# Reading a dehydratase interface, one side chain at a time

An arginine stands out from a strand of our target, a dehydratase from Pasteurellaceae, and meets a cluster of acidic side chains. They belong to a 92-residue minibinder, which reaches the target with two helices and the loop between them.

Target sequence: MFDLTCPITHIAPLLPHSGEMVLLQQIDEFGEDFLIAQAQVSADHILLKNGKLASFVGAEIMAQGIAAWAGCKCVRAGQPIGLGYWLGTRKLHIYQQNIPVGSTLEIRIQRSLEDDTGFGVFDCQLRNKNTNELIIEGTLNVLRPPKEKKV

Starting binder: GLEEEVRRAREEYKALLAEAEEKLEKLNAVAERKLKQLGRDYDGNSLAPPPLLEDPEYRRKFREKDEAAERAFDAFDRLIEARRELARARAQ

In silico complex, binder last:
């Protein structure tokens, strides 16, 4: 059984993502409707361009926070990791165009709404933990198809 | 009545969400094919690398998915509003 005692550093089994596209390093805390995690922008980060991460990578990191939260809930419920799809965003504000190498990022996601179709609205923030500056905030709308339960 | 309004809003929302899901599937199929041509895997849960964001076919499919998603999001908001109105009426 996968250990969900925070901090969680063995992230890959919680995500549907494969291999090198796992961009989170640590889950600090999670609950019924939230998750706090960290990502490290190391010099060998797979998505670096010209020594920097573009802001859209930050959006992907936030989406992985939602996936990690969902994965934790699946494991807690004794269910297999399900698929999730990033459907779109609303009110996404990007305050920094690029994220420098050496940054430790804090991801905070908070479920605002979720329904029986698997559609969910999550409030998300990406913050540079070293400077305490906000990088991105907004909502991510996702689709997590429900597992039908026979009555 | 308000119950019928909720039912109609729910039906509309589900139809529009299904359309958005269909467009998303088509977008992911394009991304998977093009990333495979670059020797990369794509699982459908992440943004494509920047070269795909400049790809004309990918960009067109992305816009189609985004437009469908926006309609679904608007329908979801209407459903939530309809449910709140029904709840208020039942509490009186």
């Amino acid at each position: 059984m996968f250990d969900l005692t925070c901090p969680i550093t063995h992230i890959a089994p919680l995500l549907p993502h494969s291999g090198e596209m796992v961009l989170l390093q640590q889950i600090d805390e999670f609950g019924e409707d939230f998750l706090i995690a960290q990502a490290q922008v190391s010099a060998d980060h797979i998505l670096l361009k010209n020594g920097k991460l573009a802001s859209f990578v930050g959006a992907e990191i936030m989406a992985q926070g939602i996936a990690a939260w969902a994965g934790c809930k699946c494991v807690r419920a004794g269910q297999p990791i399900g698929l999730g799809y990033w459907l779109g965003t609303r009110k996404l504000h990007i305050y920094q165009q690029n994220i420098p190498v050496g940054s430790t990022l804090e991801i905070r996601i908070q479920r605002s709404l979720e329904d029986d179709t698997g559609f969910g609205v999550f409030d998300c923030q990406l913050r540079n933990k070293n400077t305490n500056e906000l990088i991105i905030e907004g909502t991510l709308n996702v689709l997590r198809p429900p597992k039908e339960k026979k009555v | 009545g308000l119950e019928e309004e909720v039912r109609r809003a729910r039906e509309e929302y589900k139809a529009l969400l299904a359309e958005a899901e269909e467009k998303l599937e088509k977008l992911n199929a394009v991304a998977e094919r093009k990333l495979k041509q670059l020797g990369r895997d794509y699982d459908g849960n992440s943004l494509a690398p920047p070269p795909l964001l400049e790809d004309p076919e990918y960009r067109r499919k992305f816009r189609e998915k985004d437009e469908a998603a926006e309609r679904a999001f608007d329908a979801f908001d209407r459903l939530i509003e309809a449910r709140r109105e029904l709840a208020r009426a039942r509490a009186q």

That arginine is the target's Arg90. Nearby lie its Phe119 and a strand running through Tyr85, Trp86 and Leu87. Each candidate makes one replacement in the current lead, the best design so far. All structures and outcomes here are computed predictions, untested by experiment.

## The first helix and the connecting loop

The first candidate changes the binder's Glu25 to Lys, where the glutamate has no steady target contact. Set against the starting design, it is predicted to bind about the same. Lysine finds no lasting partner either, which probably explains why reversing the charge matters so little. Glu25 stays.

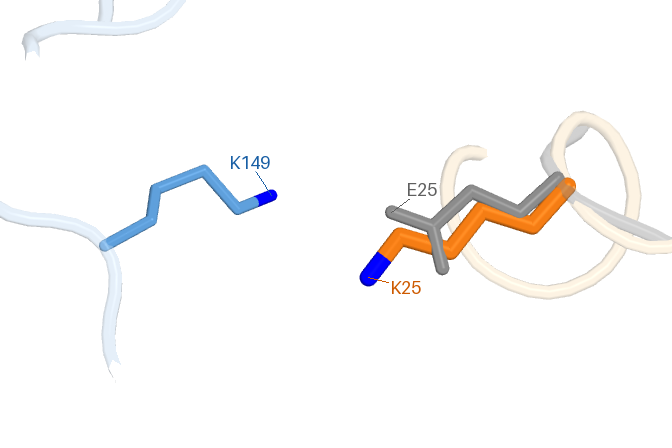
Glu25 to Lys near target Lys149, with the old side chain in gray, the new one in orange and the target in blue. These views use one predicted model apiece and draw its polar contacts as dashes; a bond that most other predictions lack is treated as absent in the text.

In the binder's loop, Asp43 rests against target His17. The binder is altered by Asp43 to Lys, and its predicted grip tightens. Lysine still lies against His17, while binder Tyr42 now meets target Met21 and binder Ser46 hydrogen-bonds to target Glu60. Removing a negative charge may help the loop settle on a surface that includes this glutamate. This becomes the current lead.

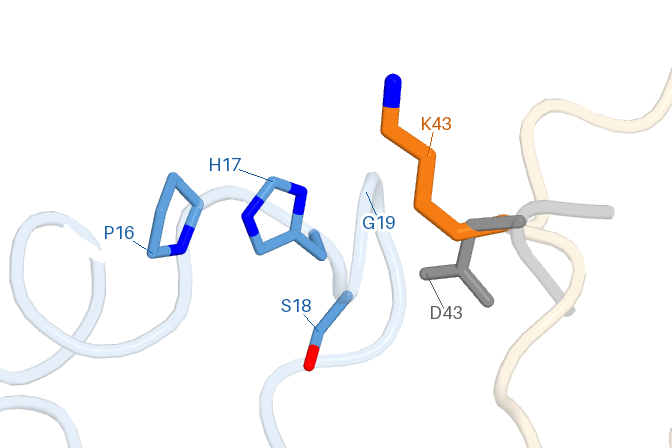
Asp43 to Lys beside target Pro16, His17, Ser18 and Gly19.

On the first helix, Tyr13 hydrogen-bonds to target Asp115 and Thr117. What Tyr13 to Phe does is boost predicted binding. Without its hydroxyl, the ring settles against target Phe119, and binder Arg83 gains a salt bridge to Asp115. Nonpolar packing seems to be worth more here than the hydrogen bonds. Phe13 is carried forward.

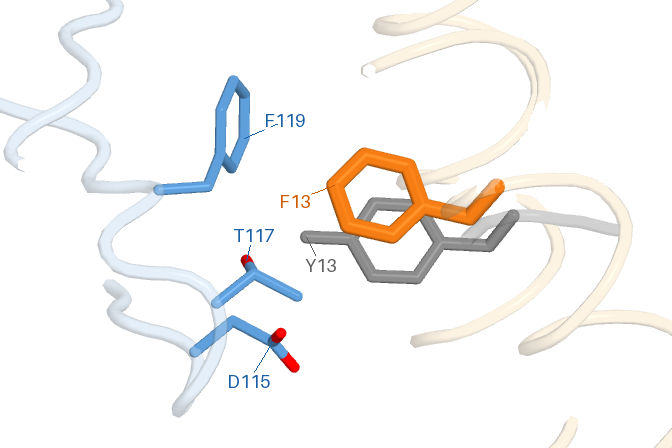
Tyr13 to Phe with target Asp115, Thr117 and Phe119.

## The helices against Tyr85 and Phe119

The binder's Leu24 leans on target Tyr85. According to the model, Leu24 to Val likely enhances binding. Valine keeps that contact, and binder Glu21 and Glu25 now reach Tyr85 too, the latter with a hydrogen bond. The shorter side chain may let the helix sit closer. Val24 joins the current lead.

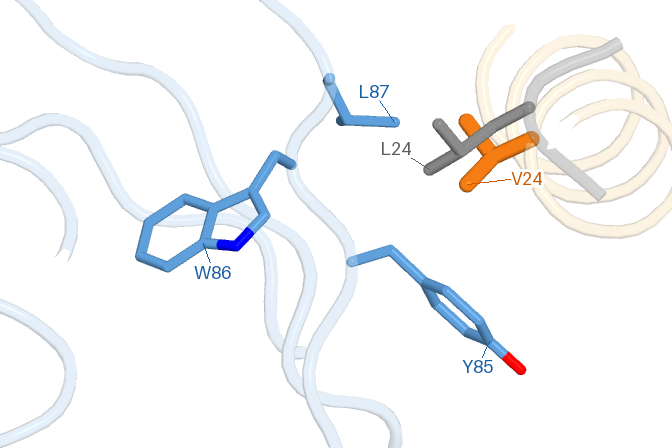
Leu24 to Val beside target Tyr85, Trp86 and Leu87.

On the second helix, Phe76 spans target Leu113, Asp115 and Phe119. Introduced into the binder, Phe76 to Leu gives a severely compromised predicted affinity. Leucine reaches only Phe119, and binder Arg10 loses a salt bridge to Asp115. Hydrophobicity alone is apparently not enough for a patch that the broad ring covers. Phe76 stays.

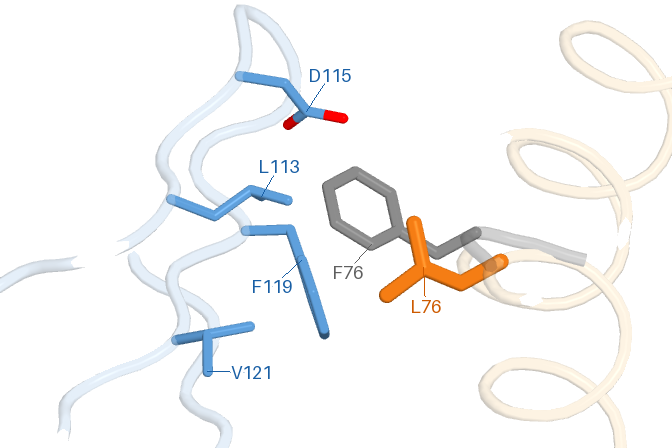
Phe76 to Leu among target Leu113, Asp115, Phe119 and Val121.

Next comes Val24 to Tyr, where the binder's valine touches target Tyr85. This candidate is predicted to bind more weakly than the current lead. Yet tyrosine touches more of the target, covering Tyr85, Trp86 and Leu87 and hydrogen-bonding to the Trp86 backbone. The contacts don't explain the loss, though with leucine also behind valine, bulk may carry a cost here. Val24 remains.

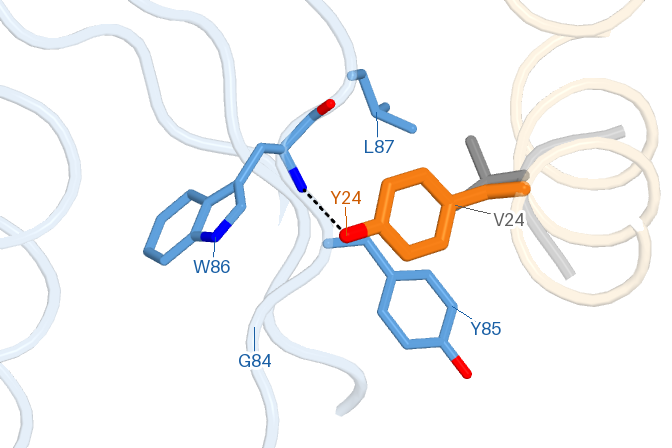
Val24 to Tyr along target Gly84, Tyr85, Trp86 and Leu87.

Phe13 to Arg puts a charge where the binder's ring meets target Phe119. Compared with the current lead, the variant is predicted to bind far more weakly. Arginine forms a salt bridge with target Asp115 and a hydrogen bond with Thr117, but the Phe119 contact goes, as do binder Arg10's salt bridges. As with tyrosine, polar bonds seem a poor trade for ring packing, and Phe13 is kept.

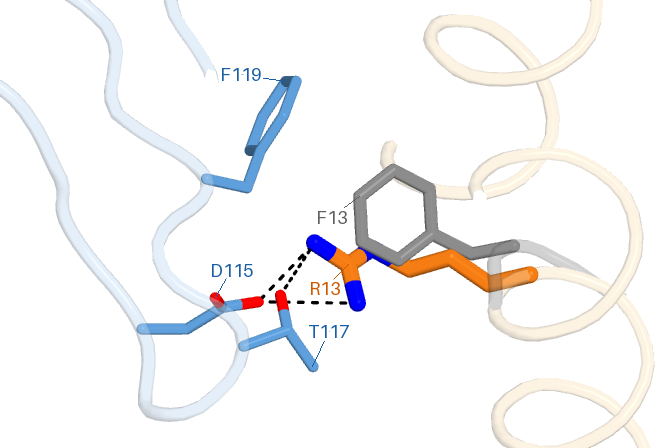
Phe13 to Arg with target Asp115, Thr117 and Phe119.

## The target's loops

The binder's Lys43 sits against target His17. With Lys43 changed to Phe, its modelled grip is tightened. The ring lies on target Met21 and Leu47 instead. Around it, binder Tyr42 reaches target Ile46, Asn45 hydrogen-bonds to the backbone of target Pro16, and the binder's own Leu47 meets target Ala63, although Ser46 loses its bond to target Glu60. A hydrophobic anchor probably seats the loop better than either charged residue. Phe43 is carried forward.

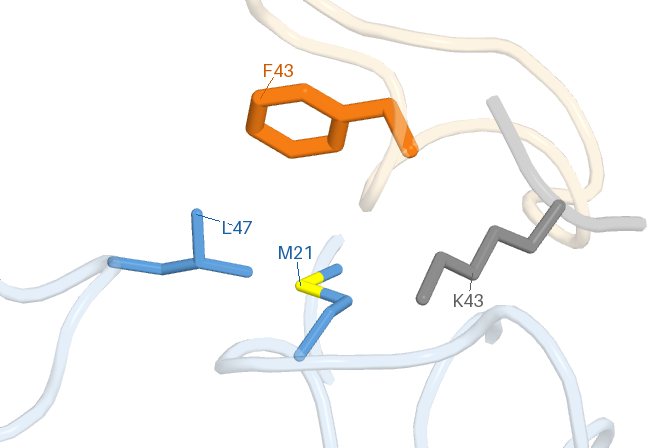
Lys43 to Phe with target Met21 and Leu47, the old binder overlaid on the new pose.

Binder Arg10 forms salt bridges with target Asp115 and Asp116. Arg10 to Asn basically leaves predicted binding as it was. Asparagine makes no lasting contact, while binder Lys14 comes to rest on target Thr117. The bridges may add little because water competes for such charges. The current lead keeps Arg10.

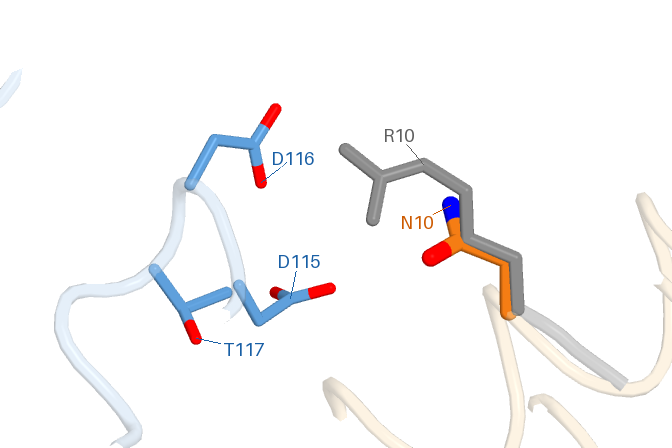
Arg10 to Asn near target Asp115, Asp116 and Thr117.

Binder Asn45 hydrogen-bonds to the backbone of target Pro16 and, through its own backbone, to target Trp86. The model suggests that Asn45 to Leu likely has little effect on binding. Leucine keeps the Trp86 bond and nestles against target Pro16 and Ala67, so new packing may offset the lost hydrogen bond. Asn45 stays.

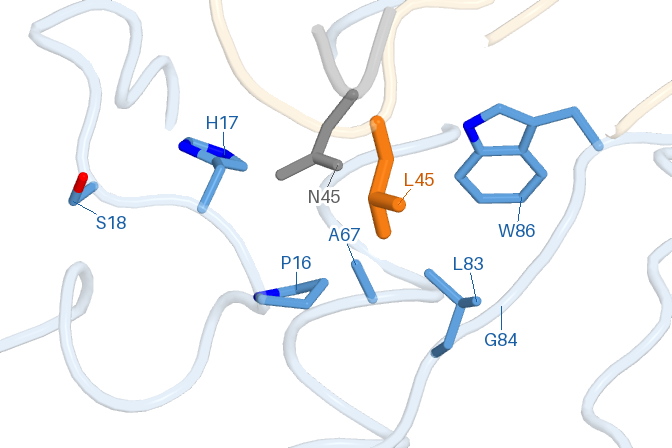
Asn45 to Leu among target residues including Pro16, Ala67 and Trp86.

## Around Glu60, Met21 and Arg90

The binder's Leu47 fits among target Ala59, Glu60, Ala63, Trp86 and Leu140, with a backbone hydrogen bond to Glu60. Introducing Leu47 to Val lowers the predicted affinity. Valine instead touches the target's Leu47, Val57 and Glu60, and binder Asn45 trades its bonds to Pro16 and Trp86 for one to Glu60. The shorter side chain probably cannot fill the pocket, leaving the loop to rearrange. Leucine is retained.

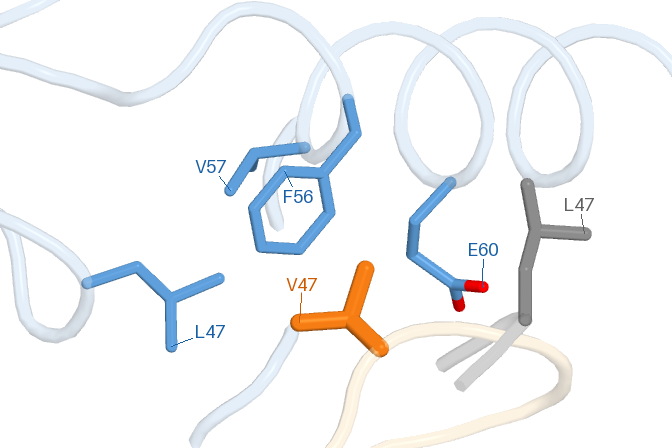
Binder Leu47 to Val with target Leu47, Phe56, Val57 and Glu60, the old binder overlaid on the new pose.

Tyr42 to Met replaces a binder ring that lies on target Met21 and Ile46. This candidate is expected to bind more weakly than the current lead. Methionine only grazes target Gly19 and Glu20, binder Phe43 loses target Leu47, and binder Asn45 loses its hydrogen bonds to Pro16 and Trp86. The ring likely steadies its neighbours as well as making its own contacts. Tyr42 stays.

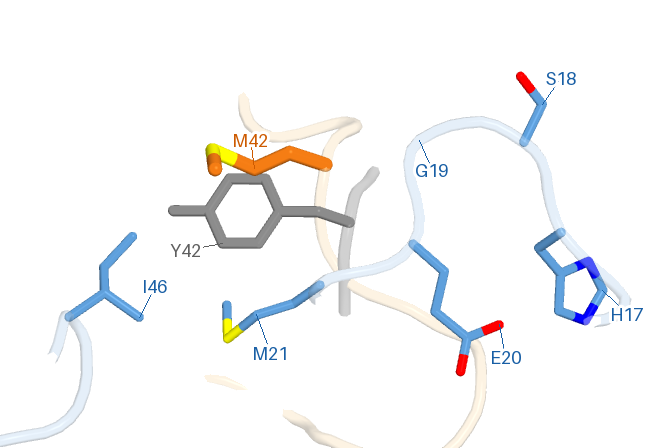
Tyr42 to Met near target Gly19, Glu20, Met21 and Ile46.

Asp74 to Glu lengthens a binder side chain that forms a salt bridge with target Arg90. Variant and current lead are predicted to bind about equally. Glutamate holds no steady contact, so this bridge appears dispensable, perhaps because binder Glu70 and Asp77 also pair with Arg90. Asp74 remains.

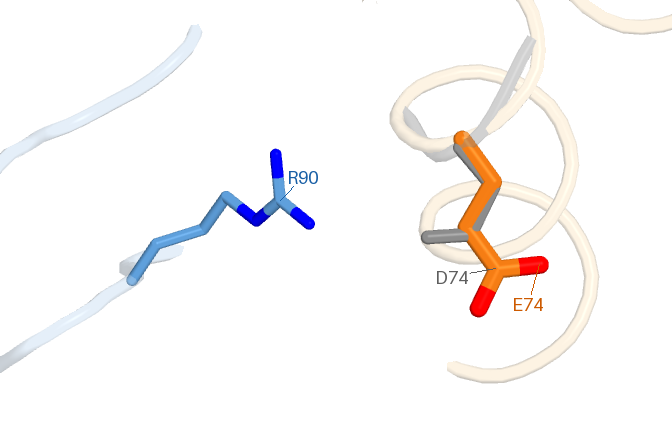
Asp74 to Glu beside target Arg90.

Binder Ser46 only brushes target Met21, Glu60 and Trp86. Changing Ser46 to Tyr loosens the predicted grip. The ring presses against target Glu60, Ala63, Ala67 and Trp86, but binder Tyr42, Phe43 and Asn45 lose their holds on target Ile46, Leu47 and Pro16, respectively. Making room for it probably displaces the rest of the loop. Ser46 is kept.

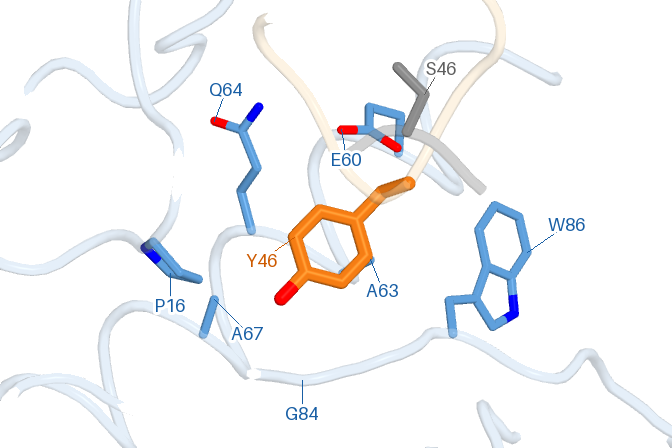
Ser46 to Tyr among target residues including Glu60, Ala63, Ala67 and Trp86.

## Along the strand from Tyr85 to Arg90

In the current lead, Glu25 lies against target Tyr85 and hydrogen-bonds to it. Glu25 to Asn leaves computed binding essentially unchanged. Asparagine makes both interactions too, which suggests that they need no negative charge. Glu25 stays.

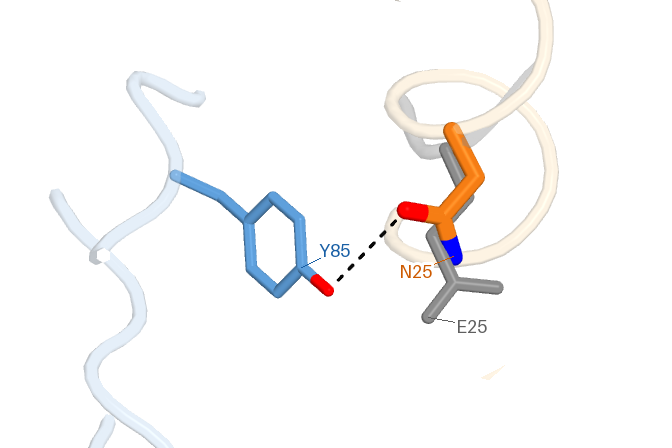
Glu25 to Asn beside target Tyr85.

Binder Val24 now touches target Tyr85 and Leu87. Going by the model, Val24 to Ala likely makes little difference to binding. Alanine keeps Tyr85 and gives up Leu87, which binder Lys65 now leans on. Taken with leucine and tyrosine, this suggests that being compact matters more here than adding contacts. Val24 is retained.

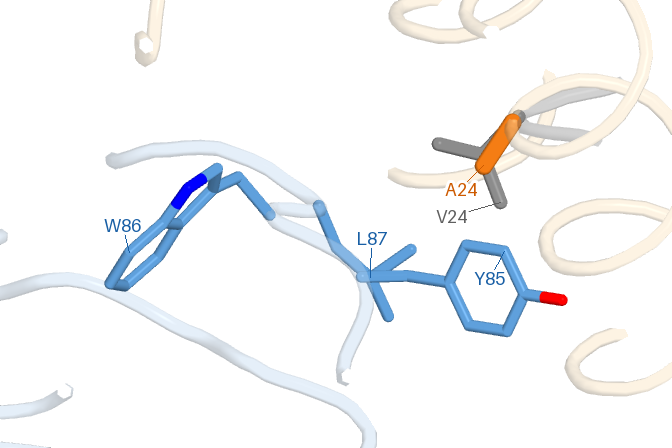
Val24 to Ala with target Tyr85, Trp86 and Leu87.

Binder Phe73 lies over target Gly88, surrounded by Leu87, Arg90, Phe119 and Asn141. Once introduced, Phe73 to Met reduces the predicted affinity. Methionine keeps most of these partners but misses Leu87, which binder Val24 also loses. Glycine has no side chain, and a flat, rigid ring probably fills the space above it better than a flexible chain. Phe73 stays.

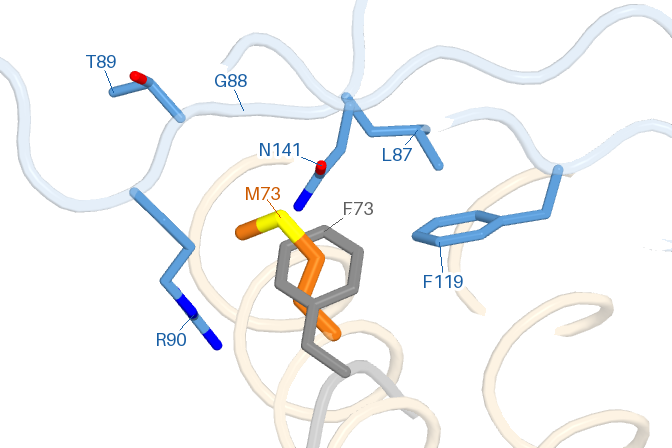
Phe73 to Met with target Leu87, Gly88, Arg90, Phe119 and Asn141.

## The whole interface

The best design carries Tyr13 to Phe, Leu24 to Val and Asp43 to Phe, the last by way of lysine. It ranks far above the start, and its interface is predicted with confidence.

Final binder: GLEEEVRRAREEFKALLAEAEEKVEKLNAVAERKLKQLGRDYFGNSLAPPPLLEDPEYRRKFREKDEAAERAFDAFDRLIEARRELARARAQ

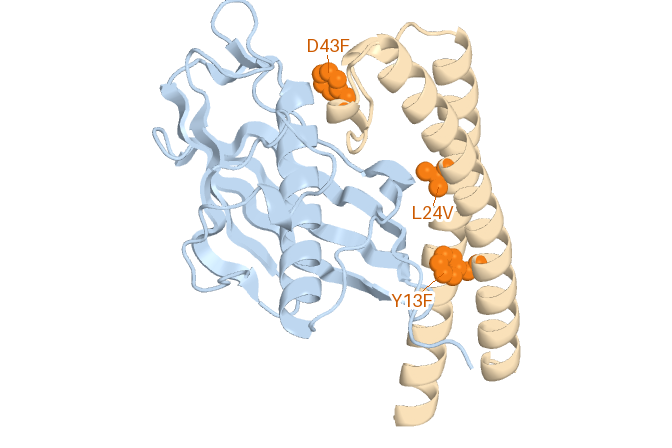
The final complex, with the target in pale blue, the binder in pale orange and side chains that differ from the start as orange spheres.

The predictions favor aromatic packing around target Phe119, supplied by phenylalanines at binder positions 13, 73 and 76. In the binder's loop, they favor rings at 42 and 43 against the target's Met21 patch, and a leucine at 47 reaching toward target Trp86 and Leu140. Compact residues do best at the binder positions 24 (valine or alanine) and 46 (serine).

The polar side chains at binder positions 10, 25, 45 and 74 appear more negotiable, at least one at a time. The predictions argue against polar tips at 13, bulk at 24 or 46, a shorter side chain at 47, and swapping the anchoring rings for non-aromatic side chains, even hydrophobic ones.